# Nanobody variants against MlaB

The target was the lipid asymmetry maintenance protein MlaB from Enterobacteriaceae.

Target sequence: MSASLRWARQGETLNLEGVLEEQTLRPLWDARAEVSRDLRYIALQGLERVDTAGLALLVHLVALASSSGQSVTISGVSPSLQTLARLYNLPSGAFPTDGL

Starting nanobody, numbered sequentially along the chain: QVQLQESGGGLVQPGGSLRLSCAASGFSLEFYVMSWVRQAPGEGREWVSSIMALVGITYYADSVKGRFTIARDNVKNTLYLLMDSLKSDDTAVYYCAKEGFPGRGSSGYAYWGQGTQVTVSS

Predicted starting complex, target first:
């Protein structure tokens, strides 16, 4: 049974589910311009796993949305993802959580 | 198979410059944090620099800030370390590493290259 990534836009929110890793991220990467348009929220409650490639993709989506003047908030960040983000000491605003 | 091959080391005088390269295969470097780590004779491994290749965020050890520049070419799948103002203390074997943690020593690195020797002597 293969790991998979699923996502959906609901208004200004992007919901991610499943696995966000190197082997699953390509379809979301290809859709990045579309999914980042008018984006205000990224909801990660449905993510089971995320690796460093997945973290980089999330940082990129925030940067794309921010370049158009949007303020993005990431919610539902797992303890393991919080740890990964902290270990990389990301610049202010690169990974904007509401309860980090 | 993940492979990392470093090159570009050599003998250089203090104040000199070198450019190290790391050819990556078996994965797309673009989606990872890539690191340079060095090991002097009789020493443990010391983290030098990292780059989050997708977005270009860079990190440097205090000992190399202002002298070294990490870079990448995502199309060629290659990591670089541009070293200026070299000192004798920079003498070491330099390794390219996949998935390292900035500011940490050798802990947490998944894959290493064979290394390239940099020798700085008068």
């Amino acid at each position: 049974m293969s790991a998979s990534l699923r996502w959906a836009r609901q208004g200004e929110t992007l919901n991610l589910e499943g696995v966000l890793e190197e082997q699953t991220l390509r379809p979301l990467w290809d859709a990045r311009a579309e999914v980042s348009r008018d984006l205000r929220y990224i909801a990660l409650q449905g993510l089971e796993r995320v690796d460093t490639a997945g973290l980089a993709l999330l940082v990129h989506l925030v940067a794309l949305a921010s370049s158009s003047g949007q303020s993005v908030t990431i919610s539902g960040v797992s303890p393991s993802l919080q740890t990964l983000a902290r270990l990389y000491n990301l610049p202010s605003g690169a990974f904007p959580t509401d309860g980090l | 198979q993940v492979q990392l091959q470093e090159s570009g080391g050599g003998l250089v005088q203090p104040g000199g410059s070198l450019r190290l390269s790391c050819a990556a295969s078996g994965f797309s470097l673009e989606f990872y944090v890539m690191s340079w780590v060095r090991q002097a004779p009789g020493e443990g491994r010391e983290w030098v620099s990292s780059i989050m290749a997708l977005v270009g965020i860079t990190y440097y050890a205090d000992s190399v800030k202002g002298r070294f520049t990490i870079a990448r070419d995502n199309v060629k799948n290659t990591l670089y370390l541009l070293m200026d103002s070299l000192k004798s203390d920079d003498t070491a074997v330099y390794y390219c590493a996949k998935e390292g943690f900035p500011g940490r020593g050798s802990s947490g690195y998944a894959y290493w290259g064979q290394g390239t020797q940099v020798t700085v002597s008068s």

Every structure and outcome here was computed, and none was confirmed by experiment.

## Around the three binding loops

The first step changed the binder's F to L at position 31, Y to W at 32 and I to Y at 57. In CDR1, F31 had rested against target L25 and W29, and Y32 had hydrogen-bonded to target E22. In CDR2, I57 had grazed target V59 and P91. Predicted binding was worse than that of the starting design, our running best. The variant could not be placed reliably, and we cannot blame any one mutation.

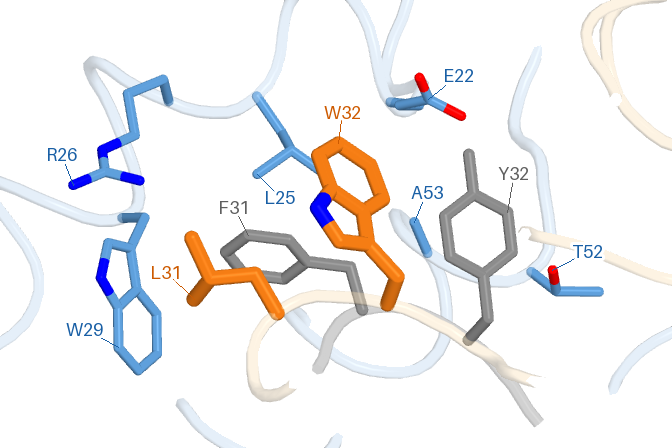
F to L at 31 and Y to W at 32 near target E22, L25 and W29, with old side chains gray, new ones orange and target residues blue. In every panel, a dashed line is a polar contact in that particular model; the text counts only contacts that most of the models share.

Next, in CDR3, came F to L at position 101, P to F at 102 and Y to D at 109. F101 had touched target L87 and Y88, P102 had touched that same tyrosine, and Y109 had lacked a steady partner. According to the prediction, this variant bound worse than the running best. Its placement was uncertain, leaving the cause open.

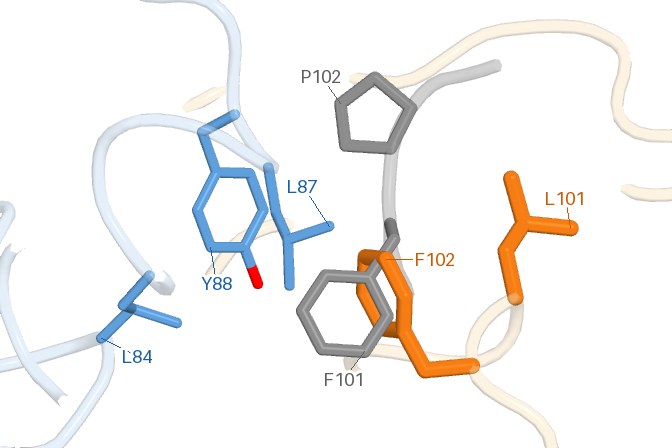
F to L at 101 and P to F at 102, overlaid on the earlier pose beside target L84, L87 and Y88.

What about F to G at position 31 alone, removing the ring beside target L25 and W29? The binder's predicted hold loosened. No dependable pose emerged, but glycine presumably left that hydrophobic patch uncovered.

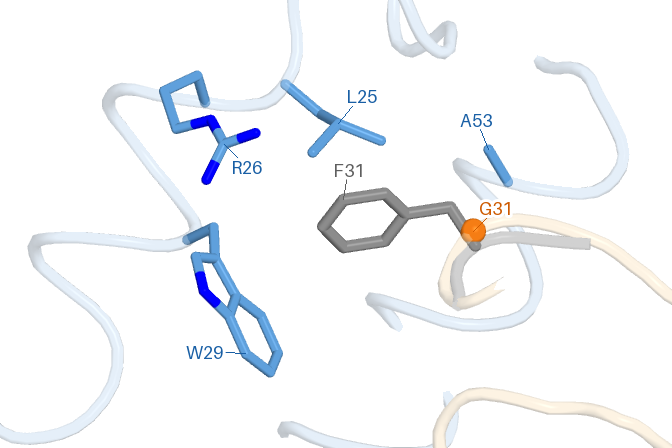
F to G at 31, overlaid on the earlier pose near target L25 and W29.

In CDR2, M to D at position 52 replaced a side chain lying against target A56 and L90. Given this mutation, the binder was expected to bind worse. Its position was unresolved, though burying a charge among nonpolar residues would likely be costly.

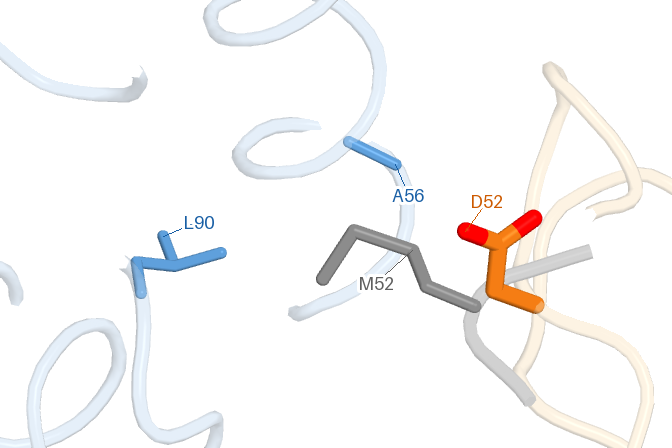
M to D at 52, with target A56 and L90.

Nearby, V to Q at position 55 altered the residue touching target V59 and H60. Computed binding was weaker than that of the running best, still the starting design. There was no trustworthy pose to inspect; the longer, polar glutamine may have fitted poorly.

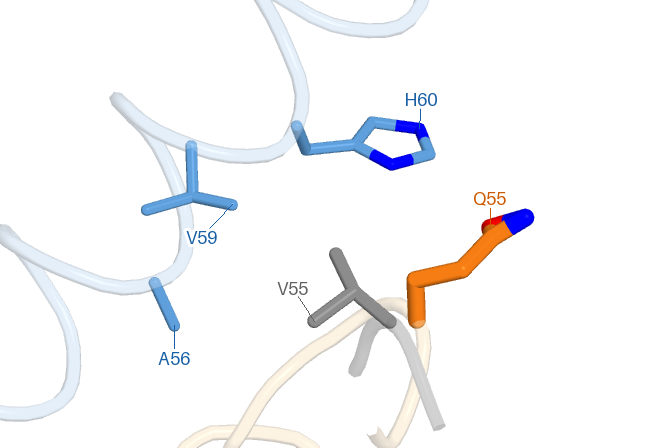
V to Q at 55, overlaid on the earlier pose beside target V59 and H60.

## The surfaces around target E22 and Y88

Back in CDR1, Y to S at position 32 replaced the tyrosine that had leaned on target E22 and hydrogen-bonded to it. This variant was predicted to bind far better, and it became the running best. S32 only brushed E22, but the pose shifted. Binder K98 now formed a salt bridge with that glutamate, and binder V33 reached target T52, although binder E99 also brought its negative charge near target E22. Removing the bulky ring probably allowed a better seating, worth more than the lost hydrogen bond.

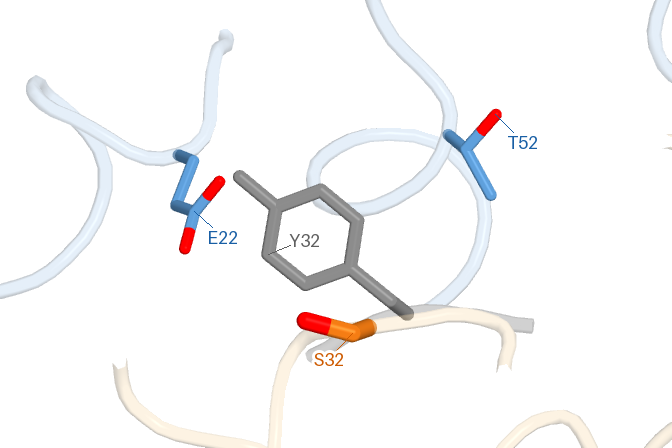
Y to S at 32, with target E22 and T52.

On that background came S to T at position 28, F to P at 101 and Y to M at 109. S28 had skimmed target E22, F101 had covered target L84, L87 and Y88, and Y109 had made no lasting contact. The modelled hold was about unchanged, so these mutations were not kept. T28 lightly met target E22 and R26, P101 only grazed target Y88, and M109 stayed unengaged. Binder L54 gained target L57, while binder V33 lost target T52. Gains and losses may have cancelled.

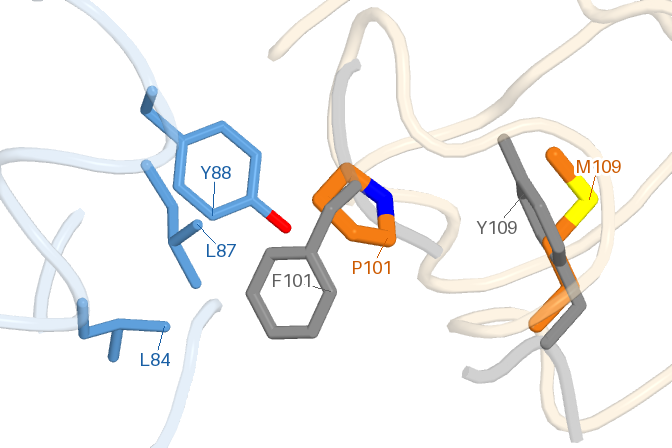
F to P at 101 and Y to M at 109, with target L84, L87 and Y88.

Then V to I at position 33 added a carbon to the side chain against target T52 and Y88. With this mutation, the binder was expected to bind far worse. I33 kept the same partners, and binder M52 even gained target V59, so the contacts did not explain the drop.

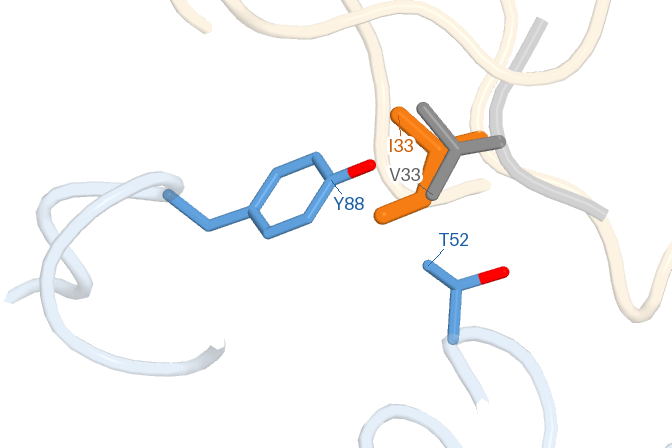
V to I at 33, with target T52 and Y88.

Y to W at position 59 exchanged a CDR2 ring that had touched target Y88 and hydrogen-bonded to its backbone. Predicted binding was on par with that of the running best, which kept its tyrosine. W59 preserved those interactions and reached target L90, but the backbone hydrogen bond from binder G100 to target Y88 disappeared. Perhaps that was an even trade.

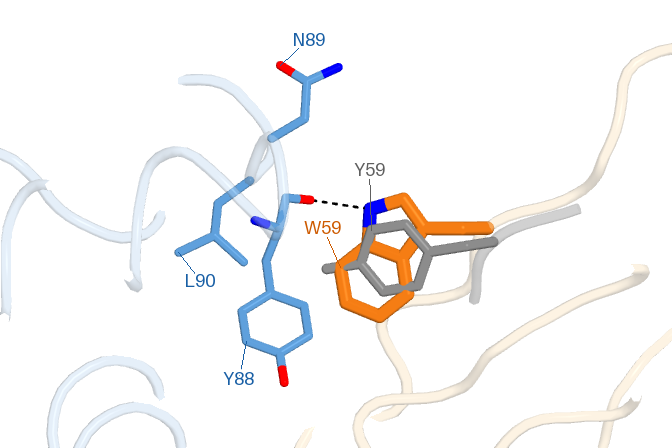
Y to W at 59, with target Y88, N89 and L90.

The next step made F to L at position 31 on its own, where the ring now lay against target L25, R26 and W29. According to the prediction, the variant bound far worse than the running best. It had no reliable placement. Since leucine is hydrophobic too, I would infer that the ring's size or flat shape mattered.

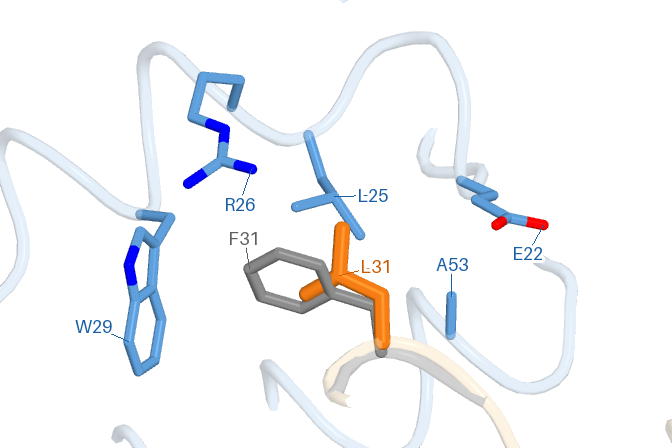
F to L at 31, overlaid on the earlier pose near target L25, R26 and W29.

## CDR3 and the edge of CDR1

G to I at position 100 put a branched side chain on a residue whose backbone had hydrogen-bonded to target Y88. The predicted hold tightened, making this the running best. The I100 backbone bonded to target T52 instead. Binder P102 gained target L87, binder F101 lost target L84 and Y88, and binder E99 no longer sat close to target E22. Relief of that charge repulsion may have helped.

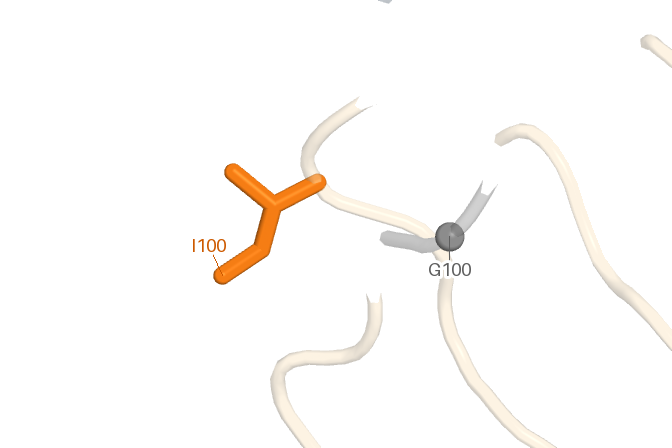
G to I at 100, with the old binder overlaid on the new pose and no target residue near enough to draw.

Then came S to D at position 28, E to T at 99 and I back to G at 100. S28 had grazed target E22, E99 had hydrogen-bonded to target Y88, and the I100 backbone had bonded to target T52. Given these mutations, the binder was expected to bind better, and all were carried forward. D28 formed a salt bridge with target R26, while T99 lightly touched target T52 and Y88. G100 regained its backbone bond to target Y88, and binder F101 recovered target L84 and Y88. Adding an acid near an arginine and removing one from a glutamate's neighbourhood plausibly helped, but no mutation was isolated.

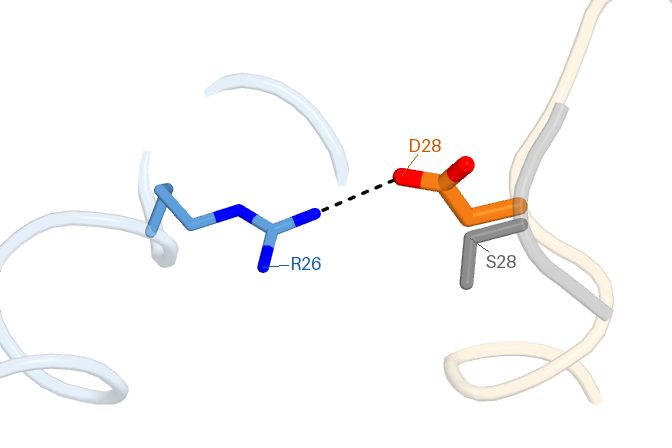
S to D at 28, with target R26.

## Along the target's helices

V to I at position 55 lengthened the side chain beside target V59 and H60. Computed binding was far worse than that of the running best. I55 retained those neighbours and added target A56, so the contacts alone gave no explanation. Glutamine had also been larger than valine, suggesting limited room.

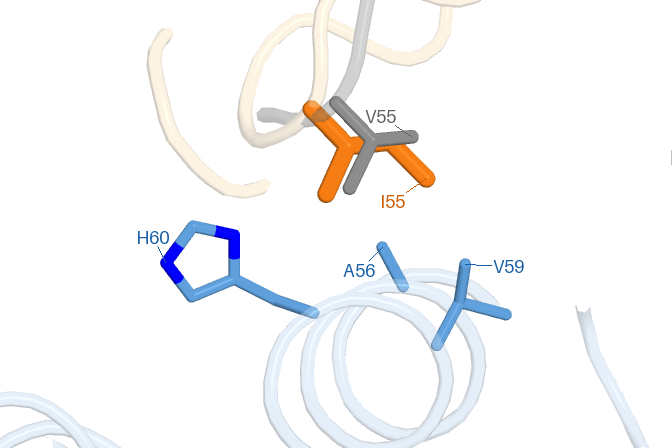
V to I at 55, with target A56, V59 and H60.

F to W at position 101 enlarged the ring resting on target L84, L87 and Y88. This variant was predicted to bind far worse. W101 lay against target V50 and D51 instead, hydrogen-bonding to the V50 backbone, and binder G100 lost its bond to target Y88. The larger ring may have been unable to settle on the original patch.

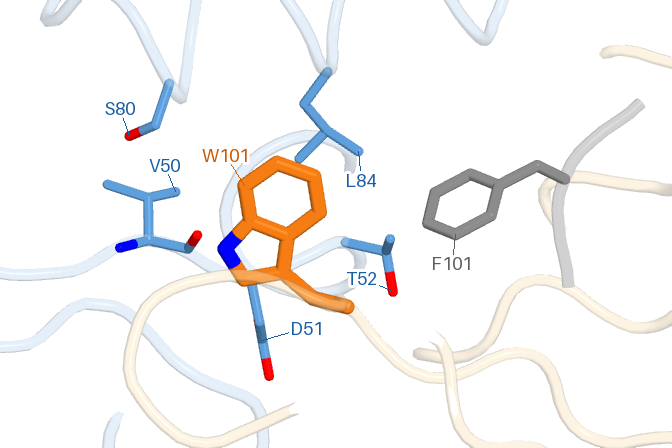
F to W at 101, with the old binder overlaid on the new pose near target V50, D51 and L84.

V to I at position 33 then returned on the current background, where valine still touched target T52 and Y88. The modelled hold loosened sharply. This time the pose itself was uncertain. The repeated result suggested a strict shape requirement, although no clash was demonstrated.

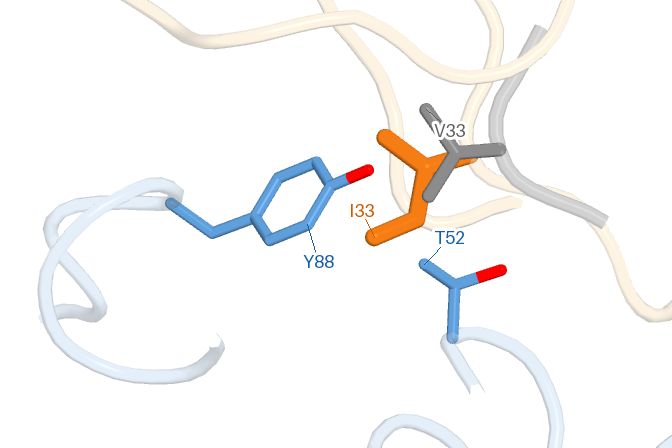
V to I at 33, beside target T52 and Y88.

Another step combined F to N at position 31, K to R at 98 and G to D at 100. F31 had covered target L25, R26 and W29, K98 had paired with target E22, and the G100 backbone had bonded to target Y88. So changed, the binder was expected to bind far worse. No convincing pose emerged. Losing F31 was a plausible cause, given the earlier single mutations, but the others may have contributed.

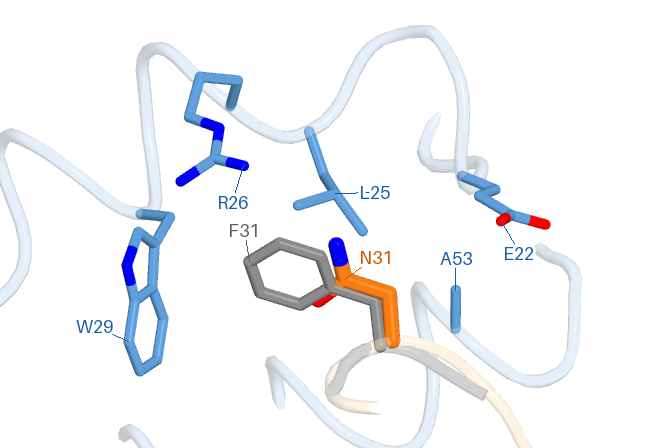
F to N at 31, overlaid on the earlier pose near target L25, R26 and W29.

## The whole interface

The best design overall carried S to D at position 28, Y to S at 32 and E to T at 99. It was predicted to bind far better than the start, with a confidently modelled interface.

Its sequence: QVQLQESGGGLVQPGGSLRLSCAASGFDLEFSVMSWVRQAPGEGREWVSSIMALVGITYYADSVKGRFTIARDNVKNTLYLLMDSLKSDDTAVYYCAKTGFPGRGSSGYAYWGQGTQVTVSS

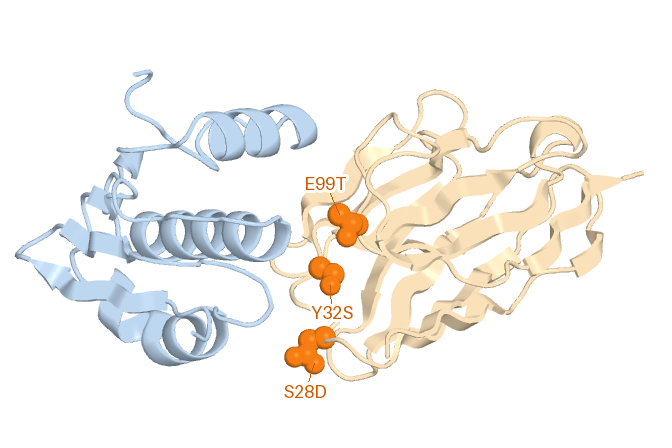
The whole complex, with the target pale blue, the binder pale orange and side chains differing from the start as orange spheres.

So what did MlaB want from a binder? The predictions favored closely fitted hydrophobic side chains: phenylalanine at 31 against target L25, R26 and W29, compact valines at 33 and 55, and M52 and L54 around target A56. They favored surrounding target Y88 with binder F101 and P102, a backbone hydrogen bond from G100, and a hydrogen-bonding aromatic at 59, either tyrosine or tryptophan. Positions 100 and 101 allowed some latitude, since isoleucine at 100 helped on one background and proline at 101 was tolerated in combination.

They also favored a small residue at 32, with binder K98 paired to target E22, and, as part of a combined change, an acid at 28 facing target R26 and a neutral residue at 99. The things to avoid, by these predictions, were losing the ring at 31, placing an acid at 52, enlarging the valines at 33 or 55, and putting tryptophan at 101.